# A nanobody against the strand edge of an Lrp/AsnC domain

The binder covers the exposed edge of a β-strand, the loops beside it and part of a nearby helix. This surface belongs to an Lrp/AsnC ligand binding domain-containing protein from an unclassified Rhizobium, and the binder is a nanobody (VHH). Nothing here is measured: all structures and outcomes are computed.

Target sequence: MTTCVFVQLQCKPGKAYDVADRVYEREIASEIYSTSGEFDLLIKLYIPDRQDIGHFINNNILGIDGISRSLTTMTFKAF

Starting binder: EVQLLESGGGLVQPGGSLRLSCAASGRISSNFDMGWFRQAPGKGREFVATISDDGVDTYYGDSVKGRFTISRDNSKNTAYLQMNSLRAEDTAVYYCAALDFKAPSGFQYEYEHYWGQGTQVTVSS

Structure prediction before any mutation:
Amino acid sequence: MTTCVFVQLQCKPGKAYDVADRVYEREIASEIYSTSGEFDLLIKLYIPDRQDIGHFINNNILGIDGISRSLTTMTFKAF
Amino acid sequence: EVQLLESGGGLVQPGGSLRLSCAASGRISSNFDMGWFRQAPGKGREFVATISDDGVDTYYGDSVKGRFTISRDNSKNTAYLQMNSLRAEDTAVYYCAALDFKAPSGFQYEYEHYWGQGTQVTVSS
């Protein structure tokens, strides 16, 4: 079982495409978009059932150079 | 803002040991996971170890499991990496990294991501 979450990443100047490439290479994201506003990337992904959000970020996102902030939005139901 | 400062790097012979320290300073929330990554010349950053904010959960990369131990002292906001049985392949710049958890808002979890400047570890005979 997995839980769908959305992760928005704020990237250091000039790093957004590099970060997107690193996320893509990790094969964790179902969709990756560049966005305007406070965040540079919007990522749709699925977290394994028993894995907590902090450990997911540690294991999959923290190692990517160029990220300054992340915002994870939990979902409960798809319509 | 949080600053991370690594120390303890240096030159050591194969089979030797080193202990790295990473001191966190600045505005720190109560939920502050820490970890170590390393980068050898011409390679990407490799996951080494992480430790949860309360010190209960630790994770290690496969290449270091059994040889390295991560720990932390929350009274000093400092993480440690004890590196034993060092090999030439462990030669790299070691970077401290951290996730500073900001209290949840509604359905959202927010983290600020921080990196240190790195400390060189060289394993050579």

Numbering runs sequentially along each chain, without an antibody scheme. Residues numbered above 79 are the binder's, and lower ones are the target's unless marked otherwise.

The binder's third complementarity-determining loop, CDR3, lies alongside the strand. Its positions 107, 109, 111 and 113 form backbone hydrogen bonds with target Met74, Thr72, Ser70 and Ser68, respectively. Each variant is built from and compared with the current lead, initially the starting design, and its replacements carry forward only if it takes over.

## Variant 1

Leu99 to Ile alters a residue touching Ile57, Asn58 and Leu62. Glu110 to Asp shortens one that rests on Leu71 and forms a salt bridge with Arg69.

Predicted affinity is lower. The binder cannot be placed reliably, so no contacts explain why these conservative replacements cost anything.

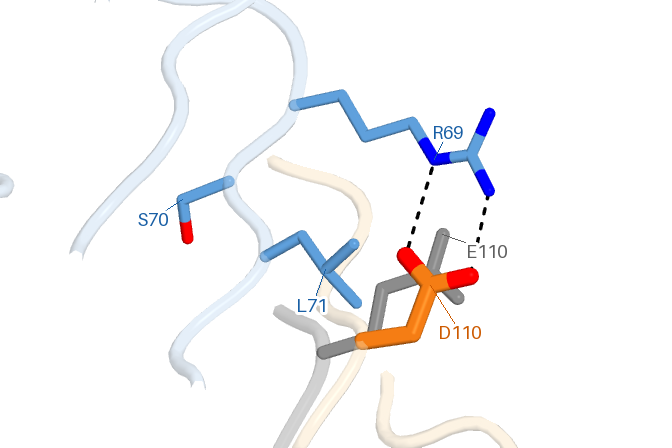
Glu110 to Asp is shown with the old side chain gray, the new one orange, and target Arg69, Ser70 and Leu71 blue. The close-ups each come from a single predicted structure, whose polar contacts are dashed; the discussion ignores those that don't recur across predictions.

## Variant 2

Binder Ser52 to Arg and binder Asp57 to Glu accompany Leu99 to Tyr and Phe107 to Trp. The serine has no lasting contact, and the aspartate grazes His55. Leu99 touches Ile57, Asn58 and Leu62, while Phe107 pairs with Met74 and leans on Phe76.

The result is lower predicted affinity, with no dependable model of the complex. Every side chain grows, so crowding is possible, but that is a guess.

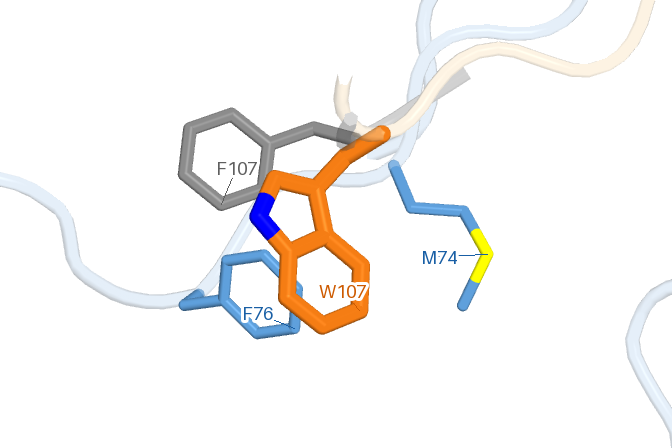
Phe107 to Trp appears beside target Met74 and Phe76.

## Variant 3

This variant combines Leu99 to Trp, Glu110 to Leu, Tyr111 to Val and Glu112 to Asp. Leu99 touches Ile57, Asn58 and Leu62, and Tyr111 reaches Ile57 and the Gly54 backbone. Both glutamates meet Arg69, but only Glu110 forms a salt bridge.

Predicted affinity is higher, and this becomes the current lead. Asp112 takes over the salt bridge, while Leu110 lies against Arg69 and Leu71. Trp99 touches only Leu62, Val111 keeps only its backbone bond, and binder Asp33 and Ala97 lose their contacts. Dividing charge pairing and nonpolar packing between two residues may outweigh these losses.

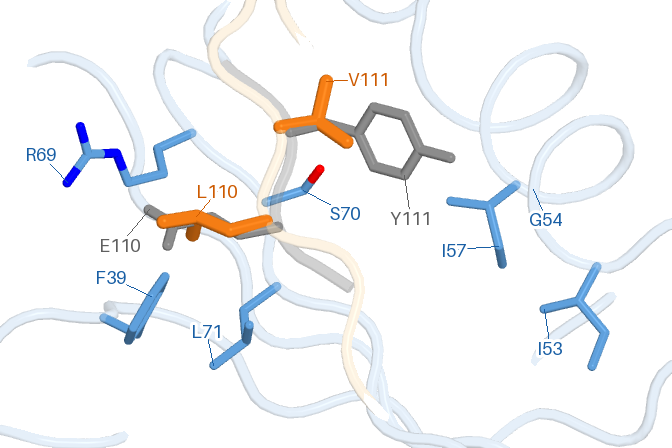
Tyr111 to Val and Glu110 to Leu are drawn with target Gly54, Ile57, Arg69, Ser70 and Leu71.

## Variant 4

Gly106 to Arg joins Tyr109 to Lys, Leu110 to Trp and Asp112 to Glu. Gly106 has no stable partner, Tyr109 sits against Thr72, Leu110 covers Arg69 and Leu71, and Asp112 pairs with Arg69.

Predicted affinity is far lower. Yet Trp110 adds a contact with Phe39, Glu112 keeps the salt bridge, and Arg106 stays free. Lys109 retains its backbone bond but stops packing against Thr72. The contacts do not account for so large a drop.

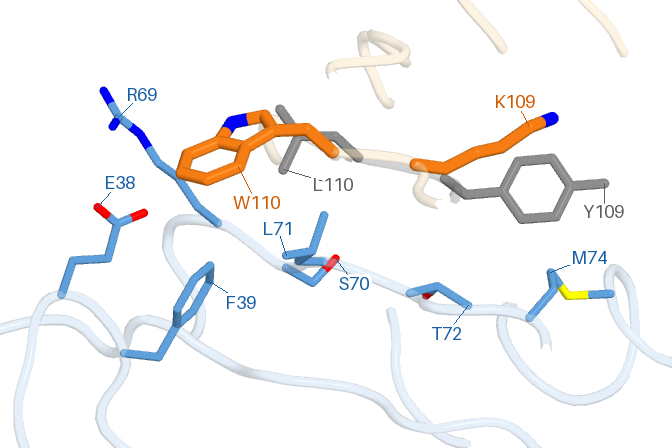
Leu110 to Trp and Tyr109 to Lys appear with target Phe39, Arg69, Leu71 and Thr72.

## Variant 5

Phe101 to Asn removes a ring resting on Asn58. Val111 to Phe adds one where the only contact is a backbone bond to Ser70.

The pair has lower predicted affinity. Asn101 makes no lasting contact, and Phe111 gains nothing for its bulk, which may be awkward to accommodate.

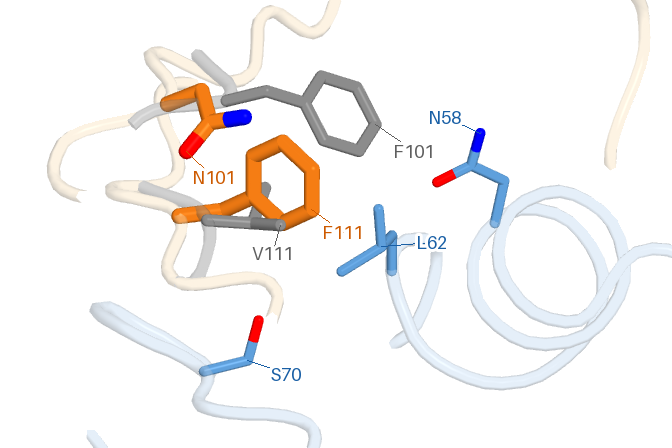
Val111 to Phe and Phe101 to Asn are shown near target Asn58, Leu62 and Ser70.

## Variant 6

Binder Val56 to Arg, at a position without stable contacts, comes with Phe101 to Ile and Phe107 to Asn. The two rings touch Asn58 and Phe76, respectively.

With higher predicted affinity, this is the new current lead. Neither binder Arg56 nor Ile101 holds the target. Asn107 preserves the backbone pairing and the Phe76 contact, and its side chain adds a hydrogen bond to the Met74 backbone. That bond is a plausible source of the gain, though it is not tested alone.

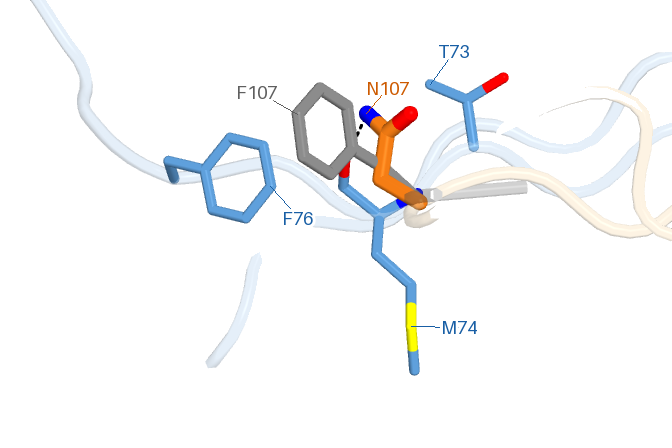
Phe107 to Asn is drawn with target Thr73, Met74 and Phe76.

## Variant 7

The replacements are Asn107 to Met, Tyr109 to Val and Asp112 to Arg. The old residues bond to Met74, Thr72 and Arg69, in that order.

Predicted affinity comes out lower. Backbone pairing survives, but Met107 trades the extra hydrogen bond for packing against Met74, and Arg112 puts a positive charge beside Arg69. Repulsion in place of a salt bridge probably contributes.

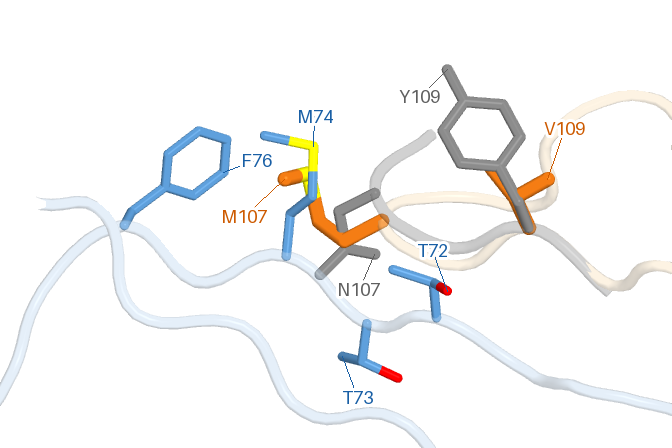
Asn107 to Met and Tyr109 to Val appear alongside target Thr72, Met74 and Phe76.

## Variant 8

Binder Tyr59 to Ile changes a ring lying on His55. Asn107 to Gln and Asp112 to Glu lengthen the partners of Met74 and Arg69 by one carbon each.

These give lower predicted affinity. Binder Ile59 only brushes His55, Gln107 lacks the side-chain hydrogen bond, and Glu112 touches Arg69 without a salt bridge. Reach seems to matter even when the functional group is unchanged.

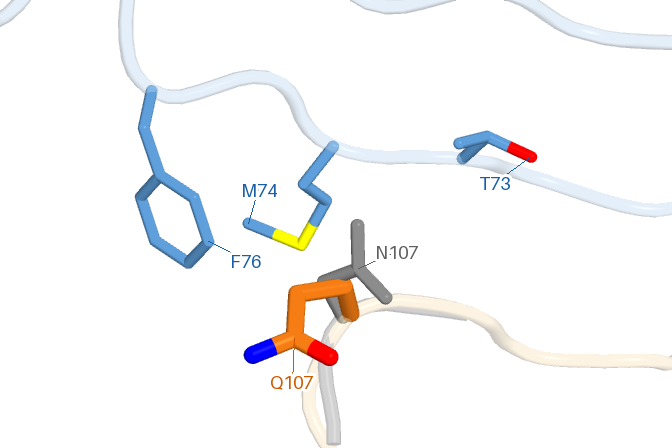
Asn107 to Gln is shown beside target Thr73, Met74 and Phe76.

## Variant 9

Binder Tyr59 to Lys and Asn107 to Asp put charges at positions contacting His55 and the Met74 backbone, respectively.

Predicted affinity is much lower. Binder Lys59 swaps packing for a hydrogen bond to His55, while Asp107 loses the side-chain bond to Met74. Aspartate resembles asparagine in shape but cannot donate a hydrogen bond when charged, which suggests that this site favors a donor.

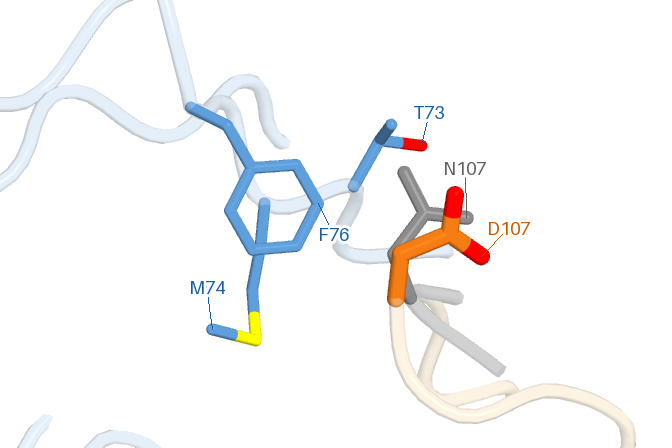
Asn107 to Asp appears with target Thr73, Met74 and Phe76.

## Variant 10

Leu110 to Ile reshapes the side chain over Arg69 and Leu71, and Asp112 to Glu extends the acid paired with Arg69.

The modelled complex has lower predicted affinity. Both the packing and the salt bridge persist, so the contacts offer no clear explanation.

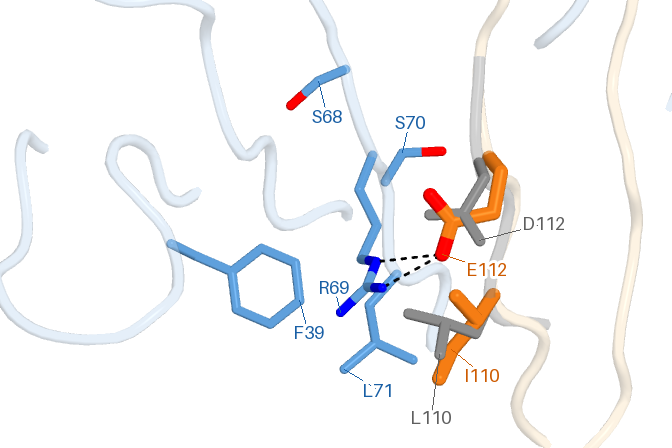
Leu110 to Ile and Asp112 to Glu are drawn near target Phe39, Arg69 and Leu71.

## Variant 11

Asn107 to Glu and Tyr109 to Arg alter the residues hydrogen-bonded to Met74 and Thr72.

Relative to the current lead, predicted affinity is lower. Both backbone pairings and the Phe76 contact remain, but Glu107 lacks the side-chain bond and Arg109 adds nothing. The missing donor is again a reasonable suspect.

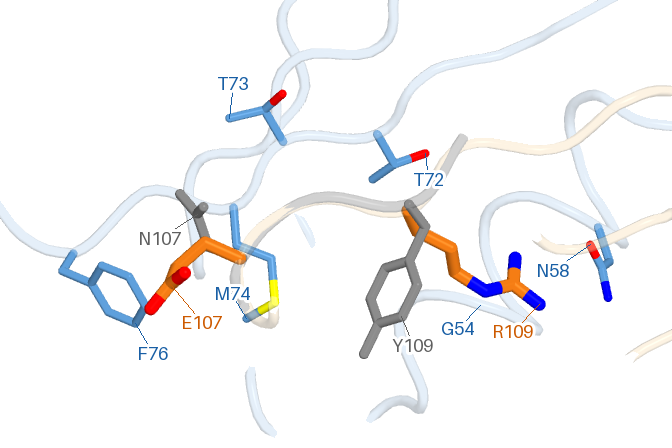
Asn107 to Glu and Tyr109 to Arg are shown with target Thr72, Met74 and Phe76.

## Variant 12

Trp99 to Leu and Val111 to Tyr restore starting residues at contacts with Leu62 and Ser70. His113 to Ile replaces a residue that touches Leu62 and Ile67 through Ser70, hydrogen-bonding to the last.

Predicted affinity is lower for this combination. Positions 99 and 111 keep their contacts, but Ile113 loses Arg69 and Ser70. A nonpolar side chain cannot reproduce histidine's hydrogen bond, which may explain the decline.

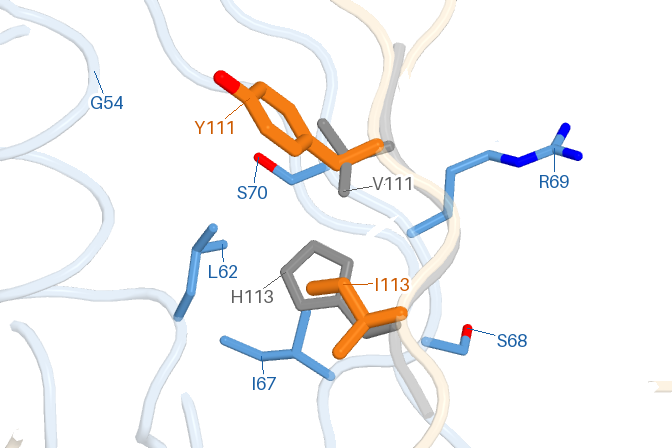
His113 to Ile and Val111 to Tyr appear with target Leu62 and Ile67 through Ser70.

## Variant 13

Tyr109 to Leu changes the backbone partner of Thr72, while Leu110 to Gly removes the side chain covering Arg69 and Leu71.

Lower predicted affinity follows. Leu109 holds its backbone bond, but Gly110 merely skims Ser70 and Leu71. Lost packing and a more flexible backbone could both weaken the strand pairing.

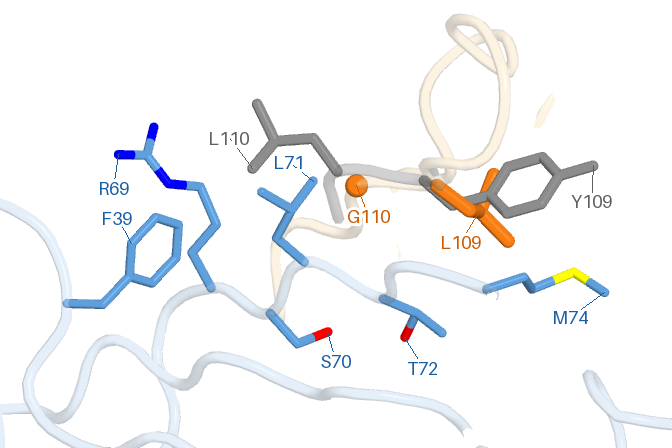
Tyr109 to Leu and Leu110 to Gly are drawn beside target Arg69, Leu71 and Thr72.

## Variant 14

Binder Tyr59 to Gln accompanies Gln108 to Asn, Tyr109 to Phe and Asp112 to Glu. Gln108 touches Leu71 and hydrogen-bonds to Thr73. The other three contact His55, Thr72 and Arg69, respectively.

Here predicted affinity is far lower. Binder Gln59 gains a hydrogen bond to His55 and Phe109 stays paired, but Asn108 no longer reaches Leu71 and Glu112 forms no salt bridge. Those losses may add up.

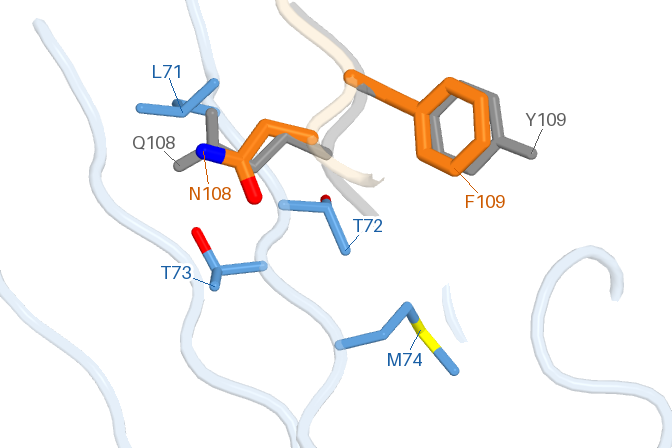
Gln108 to Asn and Tyr109 to Phe are shown along target Leu71 through Met74.

## Variant 15

Tyr109 to Pro changes the residue paired with Thr72, and Leu110 to Phe enlarges the one on Arg69 and Leu71.

The variant has much lower predicted affinity. Pro109 loses the backbone bond and only grazes Leu71, while Asn107 lets go of Met74 and Phe76. Phe110 newly reaches Phe39, and binder Phe37 reaches Leu62. Proline has no backbone NH and fits β-strands poorly, so it probably unzips this end of the pairing.

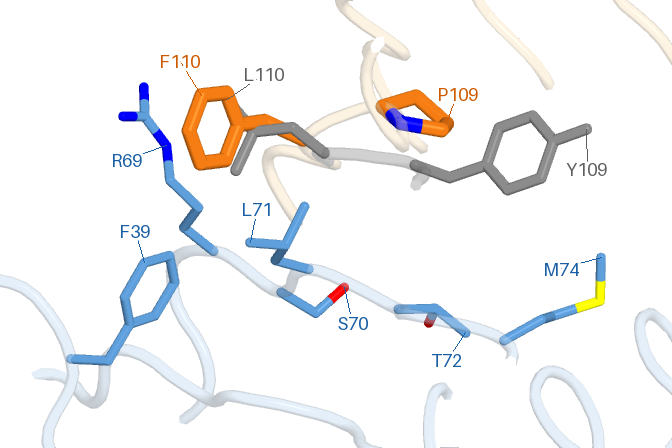
Leu110 to Phe and Tyr109 to Pro appear near target Phe39, Leu71, Thr72 and Met74.

## Variant 16

Binder Gly55 to Arg changes a residue with no lasting contact. Tyr109 to Ile changes one whose only contact is its backbone bond with Thr72.

Predicted affinity is higher, and both replacements enter the current lead. Binder Arg55 remains unengaged, whereas Ile109 keeps the bond and settles against Met74. Isoleucine favors strands and suits methionine's nonpolar side chain, so it is the likelier contributor, although an indirect effect of the arginine is possible.

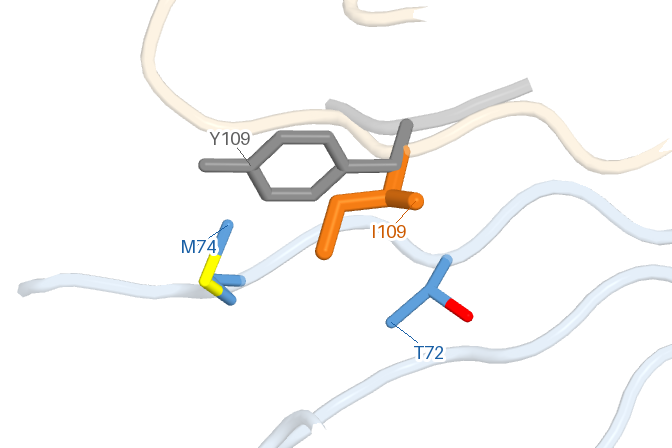
Tyr109 to Ile is drawn with target Thr72 and Met74.

## Variant 17

Pro104 to Lys comes with Leu110 to Tyr, Asp112 to Gly and His113 to Arg. Pro104 just brushes Leu71. The other three all contact Arg69, and His113 also bonds to Ser68 and Ser70.

Predicted affinity ends up far lower, and no reliable placement emerges. Removing the acid while adding positive charge near Arg69 could be responsible, but there are no contacts to check this against.

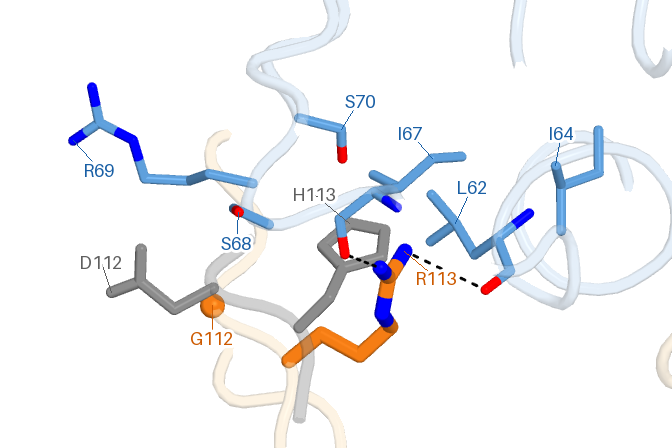
His113 to Arg and Asp112 to Gly are shown with target Leu62 and Ile67 through Ser70.

## Variant 18

Binder Ser29 to Thr and Lys102 to Arg affect residues without stable contacts. His113 to Ile changes the one nestled against Leu62 and Ile67 through Ser70.

The outcome is lower predicted affinity. The first two positions stay free, while Ile113 loses Ser70 and Trp99 loses a hydrogen bond it makes to the Leu62 backbone in the current lead. Binder Phe47 now touches Asn59, and Val111 touches Leu62. As in variant 12, the missing Ser70 bond is a likely cost.

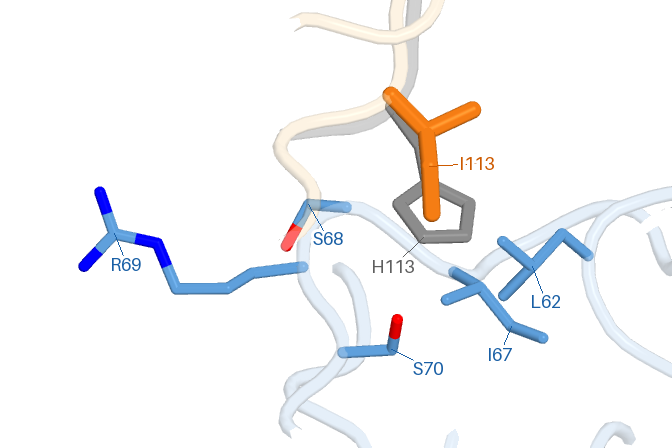
His113 to Ile appears beside target Leu62 and Ile67 through Ser70.

## The final design

Variant 16 is the best overall, carrying the replacements from variants 3, 6 and 16. Its predicted affinity is far higher than the starting design's, although confidence in the modelled interface is only moderate.

Final sequence: EVQLLESGGGLVQPGGSLRLSCAASGRISSNFDMGWFRQAPGKGREFVATISDDRRDTYYGDSVKGRFTISRDNSKNTAYLQMNSLRAEDTAVYYCAAWDIKAPSGNQILVDHYWGQGTQVTVSS

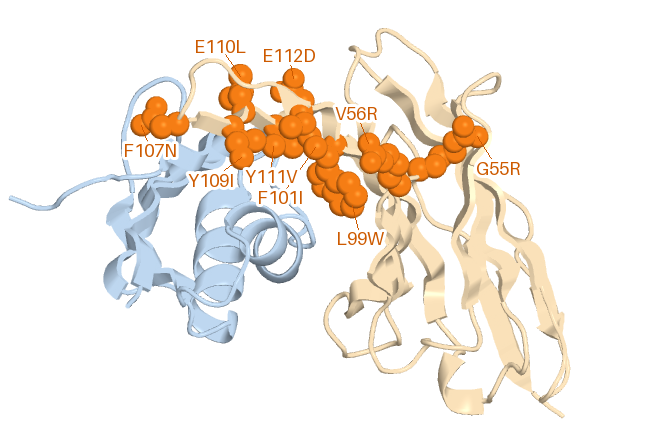
The whole final complex shows the target in pale blue and the binder in pale orange, with side chains that differ from the start as orange spheres.

## What this target wants from a binder

The predictions favor a CDR3 that pairs with the target strand through the backbones of positions 107, 109, 111 and 113. Because replacements always come in groups, individual preferences are inferences.

Along that strand, the favored pattern is a short hydrogen-bond donor at 107 (Asn), an amide long enough to reach Leu71 at 108 (Gln), and aliphatic residues at 109 to 111 (Ile, Leu, Val). A short acid at 112 (Asp) pairs with Arg69, and His113 combines packing with a hydrogen bond to Ser70. Around this core, Trp99 rests on Leu62, binder Tyr59 on His55, and binder Phe37 and Trp115 on Gly63, while binder Arg45 forms a salt bridge with Asp65.

The predictions disfavor proline or glycine within the paired strand, positive charge beside Arg69, aromatic residues at 110, and acidic or longer side chains at 107. Even conservative replacements deserve caution, since side-chain length and branching appear to matter on this surface.